# Fitting a minibinder to a helical patch on a nuclease

How can a small protein cover a surface that mixes oily side chains with polar and charged ones? This site on a Gemmataceae nuclease places leucines, alanines, a proline and a phenylalanine beside an arginine and two histidines. Burying nonpolar surface is generally favorable, but polar groups that lose their water need new partners.

The target, possibly one domain of the nuclease, has this sequence: MAKQDPVLKELRSAAKGLLFPSETDAPLEAFAWPGGDGPPDEAAVRANAKVDAEVPVERLTLADLTRTIPDEGRGPFLPLFAVLAHHLSGAAVFKVGETEIDVYIVGRTTDGRYAGVKTKVVET

The starting minibinder is: SEARIRELEAEIEALEAEILKLKTIIFIIDLIINDLQNKIRGNIKGKFTNGERREIIAELQKIRAVLAAIVRELEEELARVEDELEEEEAQ

The two are predicted to dock like this:
């Protein structure tokens, strides 16, 4: 019998109750995608999230994303970001779109899949 | 026994919580190191000289290494306790 994915369970637990700050505070949801030959890149994100060619994708580091969260609200995210940084290889942030932005924090698991958390951000 | 199973489960939870706390501290150290490295790379003038920034990075790296070693030891202990739980559940 296959065991539940421990990385997804840990991500769900660490993300529980968090709301990523923006115009609309949104929860962070754990996800997994089929893996590729290396760490996730823009092409992998476009394919898995079904991103139209004309939609912009911006790549950030997890450190960069962390800095966008005001100091007084940052603390609750740090355990989640630690899980992402230490349990995934090549973890990176991809912001998809404009105004209504899908944010994917995704890295590669030891078994070769892509996993992470996703949220929605509204910027005007 | 069921009492022993509950003891092992409680120990696993305590180890997992401690490991996550330490990994969170390591992540914070890495953010600080990254910020200092960016300021060195950008030759940004401020409170610290680049020499002082490199000294702070070196001290943070020493602390990080100690924490990483502790995490490794706790992960080994967690694995031992998880094996013991599996054996107890098989009885």
């Amino acid at each position: 019998m296959a065991k539940q994915d421990p990385v997804l369970k840990e991500l769900r637990s660490a993300a529980k109750g968090l709301l990523f700050p923006s115009e609309t505070d949104a929860p962070l949801e754990a996800f997994a995608w089929p893996g590729g030959d290396g760490p996730p890149d823009e092409a992998a994100v476009r394919a898995n999230a079904k991103v139209d060619a004309e939609v912009p994708v911006e790549r950030l580091t997890l450190a960069d994303l962390t800095r966008t969260i005001p100091d007084e609200g940052r603390g609750p995210f740090l355990p989640l970001f630690a899980v992402l940084a230490h349990h995934l290889s090549g973890a990176a942030v991809f912001k998809v779109g404009e105004t209504e932005i899908d944010v994917y924090i995704v890295g590669r698991t030891t078994d070769g899949r892509y996993a992470g958390v996703k949220t929605k951000v509204v910027e005007t | 026994s069921e009492a022993r199973i509950r003891e092992l489960e409680a120990e696993i939870e305590a180890l997992e919580a401690e490991i996550l706390k330490l990994k969170t501290i390591i992540f914070i150290i890495d953010l600080i190191i990254n910020d200092l490295q960016n300021k060195i790379r950008g030759n940004i003038k401020g409170k610290f000289t680049n020499g002082e920034r490199r000294e702070i990075i070196a001290e943070l790296q020493k602390i990080r290494a100690v924490l990483a070693a502790i995490v490794r030891e706790l992960e080994e202990e967690l694995a031992r306790v998880e094996d013991e739980l599996e054996e107890e559940e098989a009885q």

All structures and binding effects here are model predictions, so experiments might show something different. Each round mutates the reference, meaning the best binder so far, which is initially the starting design.

## Along the binder's first helix

Binder K23 lies against target H86 and hydrogen-bonds to it and to H87. Further along, binder N34 hydrogen-bonds to target R67, which binder D35 only grazes. What does K23M/N34S/D35Q do?

Predicted binding is greatly reduced, and no reliable pose emerges. Lost hydrogen bonds may be responsible, but the three effects cannot be separated.

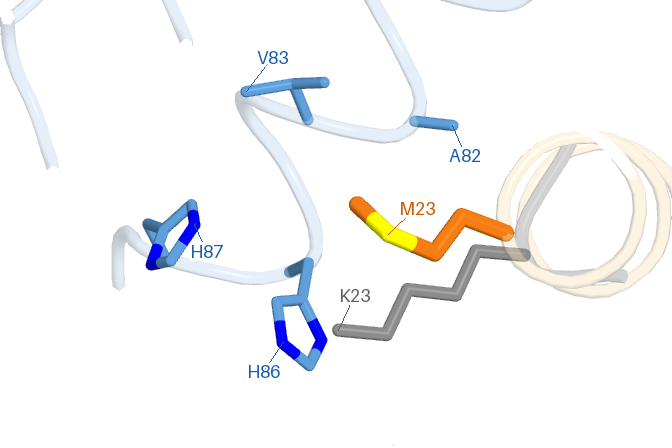
K23M near target A82, V83, H86 and H87, with the old side chain gray, the new one orange and target residues blue. In every panel, a dashed line is a polar contact in that particular model; a bond that most other predictions lack is treated as absent in the text.

Binder F27 nestles among target L62, L78, F81, A82 and A85, while its neighbors I26 and I28 touch target H86 and L78, respectively. How does I26L/F27Q/I28K fare?

It scores far below the reference, with its placement uncertain. Glutamine and lysine probably make poor partners for this nonpolar patch.

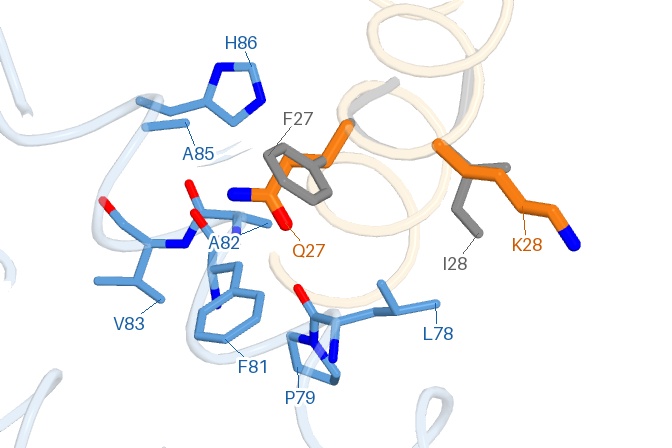
F27Q/I28K laid onto the reference pose, near target L78, F81, A82 and A85.

Binder N38 only brushes target R67. What follows from N38H?

The variant is predicted to bind much worse. The histidine finds no lasting partner, and target H86 loses both its backbone hydrogen bond with binder K23 and its packing with binder I26. The contacts do not explain why the effect reaches so far.

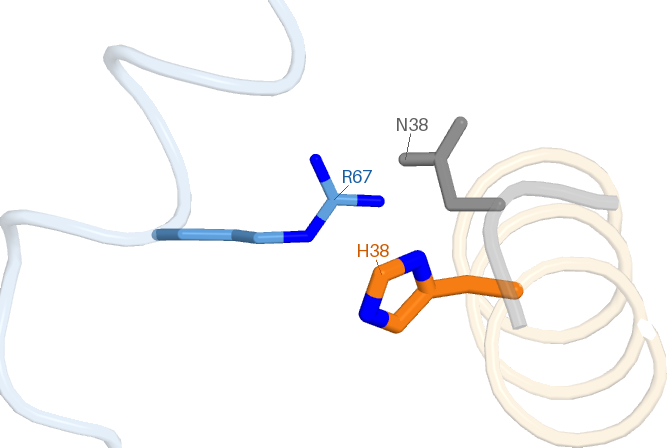
N38H beside target R67.

Binder D35 likewise makes only glancing contact with target R67. How does D35P compare?

Predicted binding is reduced. The binder takes a different pose, with its new proline against target D71. Proline lacks the backbone NH used in helical hydrogen bonds, so it may distort the helix.

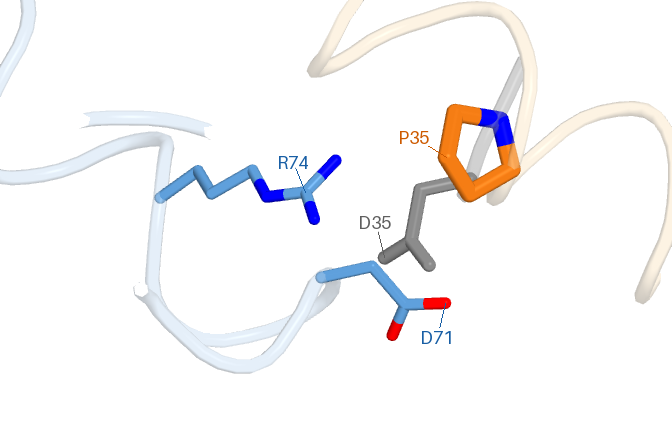
D35P near target D71 and R74, with the old binder laid onto the new pose.

Binder L31 rests on target A63 and T66 and has a backbone hydrogen bond with R67. It lies between binder F27, in the nonpolar patch, and binder N34, also bonded to that arginine. What happens with F27W/L31K/N34D?

These mutations are predicted to diminish binding sharply, leaving no dependable pose. A larger ring could crowd the patch, or lysine could be costly to bury, but neither change is tested alone.

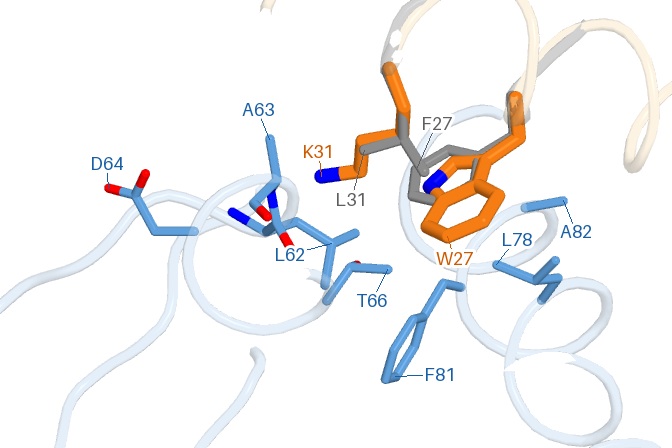
F27W/L31K laid onto the reference pose, near target L62, A63, T66, L78 and F81.

## Around target P79 and H86

Binder L20 touches target P79, binder T24 touches target L78 and P79, and binder N38 skims target R67. Where does L20Y/T24V/N38W land?

It scores far below the reference and cannot be placed with confidence. The two added aromatic side chains may be too bulky.

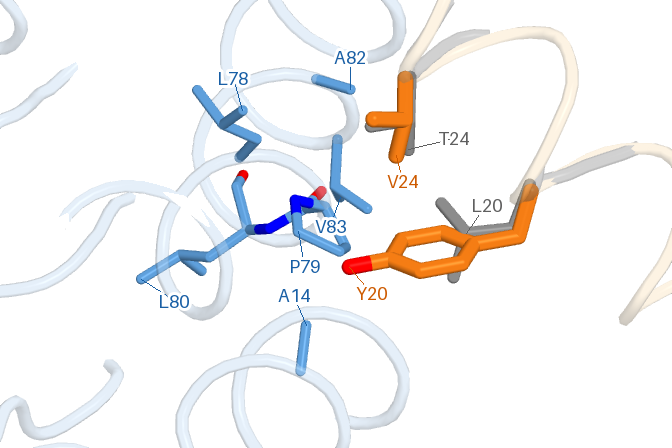
L20Y/T24V laid onto the reference pose, near target L78, P79, L80 and V83.

What about L20Y alone, which replaces just the leucine resting on target P79?

Predicted binding is again greatly reduced, with no settled pose. This mutation could account for the preceding loss, though that does not clear its companions. Tyrosine's long, rigid side chain probably fits less well here than leucine.

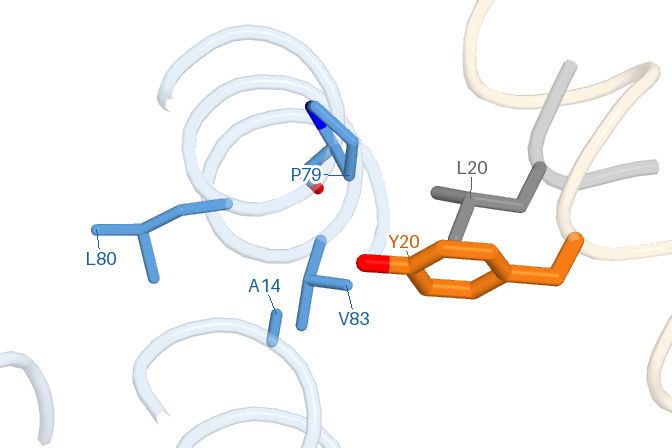
L20Y near target A14, P79, L80 and V83.

Binder I26 leans on target H86. What comes of removing one carbon with I26V?

Predicted binding is essentially unchanged, and the reference keeps isoleucine. Valine still reaches target H86, suggesting that the extra carbon contributes little.

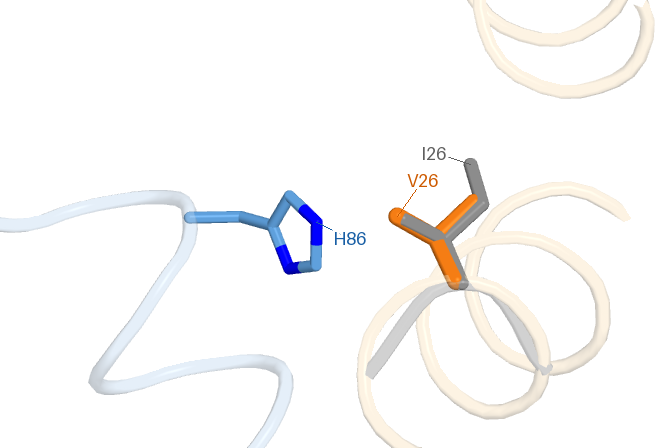
I26V beside target H86.

Binder K23 bonds to target H86 and H87, binder I28 touches target L78, and binder N34 bonds to target R67. How does K23Q/I28M/N34I turn out?

This variant is predicted to bind far worse, and its pose is unresolved. One possible cause is that isoleucine's side chain cannot hydrogen-bond to the arginine.

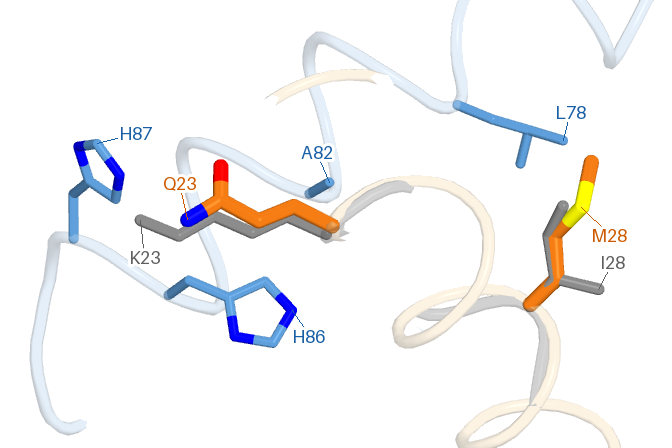
K23Q/I28M laid onto the reference pose, near target L78, A82, H86 and H87.

## The target's arginine and histidines

Binder N34 offers target R67 a small amide for hydrogen bonding. What is the effect of N34W?

The design scores far below the reference, without a trustworthy pose. Tryptophan has no side-chain oxygen to accept the arginine's hydrogen bond, and its bulk may also interfere.

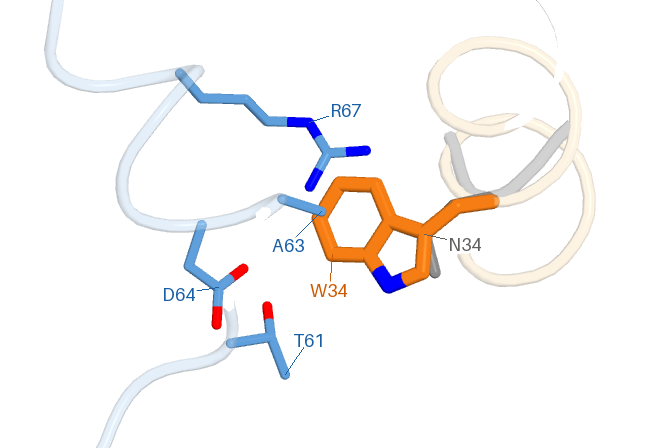
N34W laid onto the reference pose, near target T61, A63, D64 and R67.

And if N34D replaces the same amide, bonded to target R67, with a carboxylate?

Predicted binding is improved, and N34D enters the reference. Binder D34 forms a salt bridge with target R67, probably helping because it adds an opposite charge at nearly the same size. The loss with F27W/L31K/N34D therefore seems to involve one or both of the other mutations.

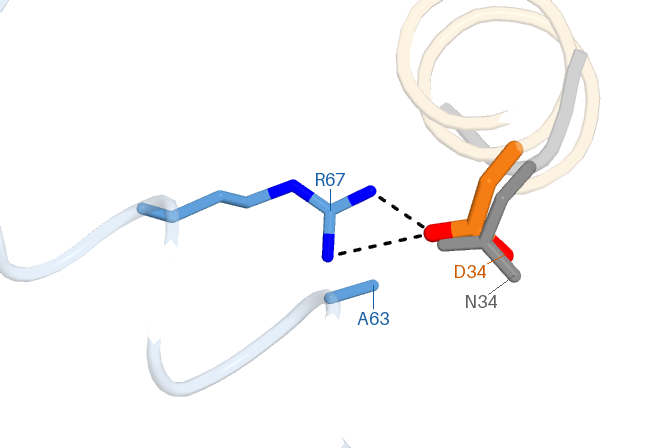
N34D beside target A63 and R67.

Binder K23 packs against and hydrogen-bonds to target H86 and H87, binder I26 touches target H86, and binder I19 has no steady target partner. What does I19L/K23Y/I26K bring?

The combination is predicted to boost binding, and all three mutations join the reference. Binder Y23 lies against both histidines, while binder L19 and K26 make no lasting target contact. E75, on the binder's second helix, gains a hydrogen bond to target H86. Aromatic packing and this new bond plausibly outweigh the lost contacts, although no single mutation can be credited.

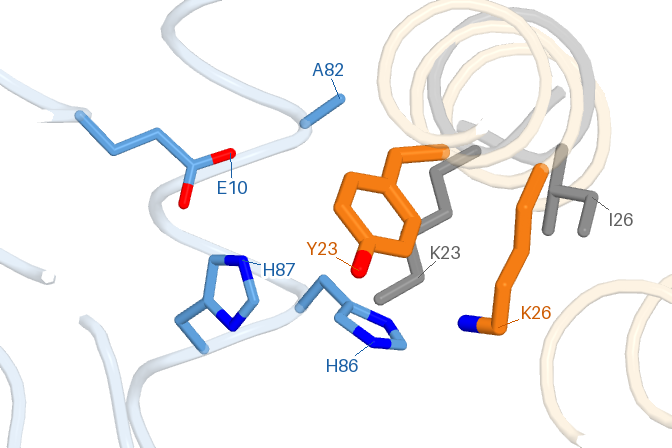
K23Y/I26K near target E10, A82, H86 and H87.

Binder D34 now touches target A63 while forming its salt bridge with target R67. How does the design respond to D34Q?

It is predicted to bind worse, so aspartate stays. Glutamine hydrogen-bonds to target R67, and binder L31 regains its backbone hydrogen bond with that residue. These bonds apparently do not make up for the charge pair.

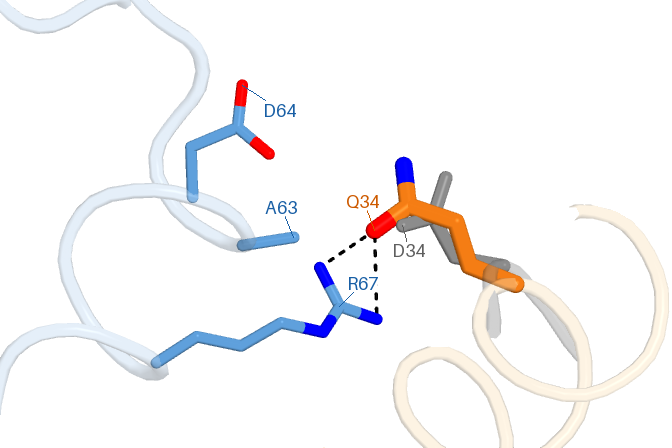
D34Q near target A63, D64 and R67.

## The binder's loop and the nonpolar patch

Binder K45 sits in a loop with no persistent target contact. What does K45P change?

The variant scores about level with the reference and is not carried forward. The proline makes no steady contact either, and a loop likely accommodates its constrained backbone more easily than a helix does.

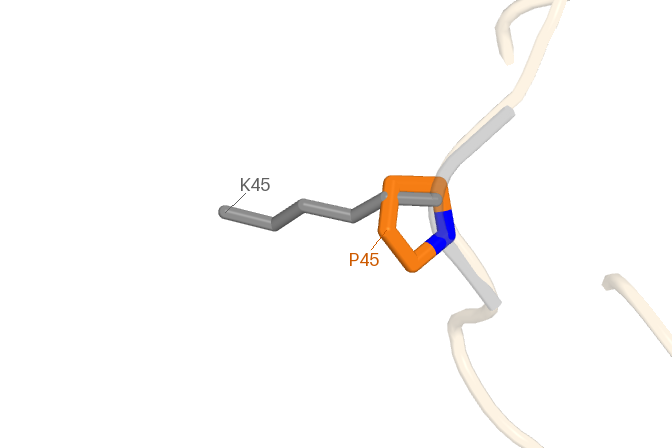
K45P, with no target residue close enough to be drawn.

Binder L20 covers target P79, binder F27 occupies the nonpolar patch, and binder E82, on the second helix, has no regular target contact. What results from L20K/F27M/E82K?

Predicted binding is reduced steeply, and no clear pose remains. Placing a charge against the target's proline or losing the phenyl ring could each contribute.

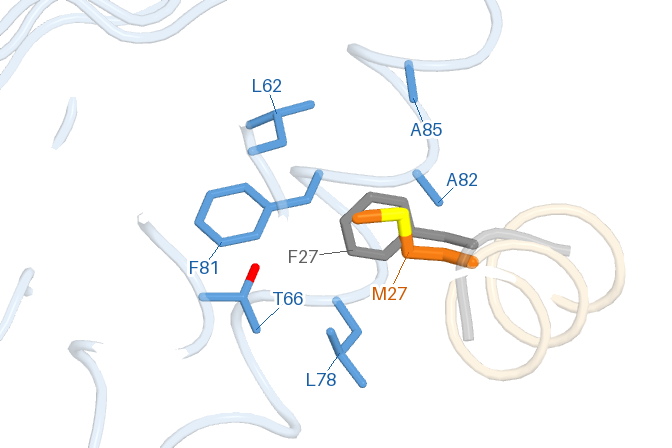
F27M among target L62, T66, L78, F81, A82 and A85.

What if F27R alone replaces the ring that contacts target L62, L78, F81, A82 and A85?

It scores far below the reference, with no convincing placement. Arginine would probably have to shed water among nonpolar residues that cannot balance its charge.

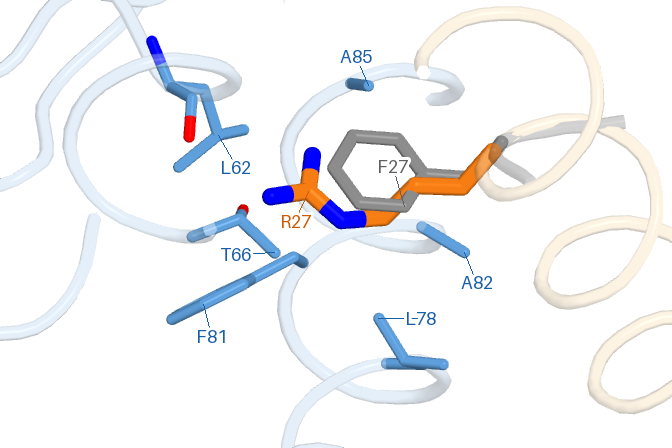
F27R laid onto the reference pose, near target L62, L78, F81, A82 and A85.

## The whole interface

The best design carries I19L/K23Y/I26K/N34D. It is predicted to bind far better than the starting design, with a confidently modelled interface.

Its sequence is: SEARIRELEAEIEALEAELLKLYTIKFIIDLIIDDLQNKIRGNIKGKFTNGERREIIAELQKIRAVLAAIVRELEEELARVEDELEEEEAQ

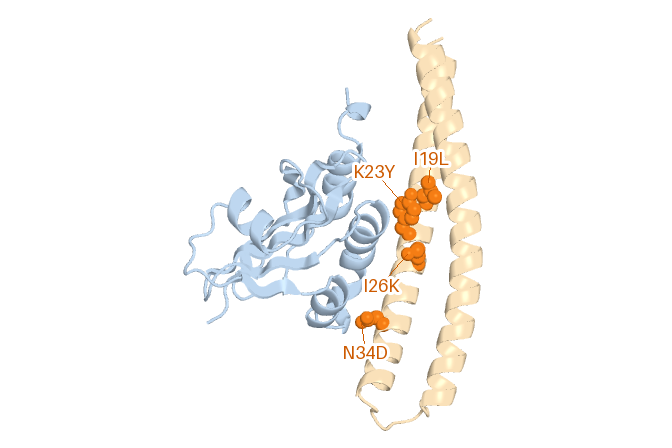
The final complex, with the target pale blue, the binder pale orange and side chains that differ from the start as orange spheres.

The predictions favor a largely nonpolar helical face, with binder F27 in the central patch and binder L20 on target P79. Every variant replacing either scores far lower, although only F27R and L20Y isolate those positions. Binder T24 and I28 on target L78, and binder L31 on target A63 and T66, complete this face, but their individual needs remain untested.

At the polar ends, the predictions favor a short, negative side chain at binder position 34, facing target R67. They also favor the combination that sets binder Y23 against target H86 and H87 and lets binder E75 bond to the first of those histidines. Binder position 26 appears tolerant.

The changes to avoid, by these predictions, are charge in the nonpolar patch, large aromatics at binder positions 20 and 34, proline at 35 and histidine at 38.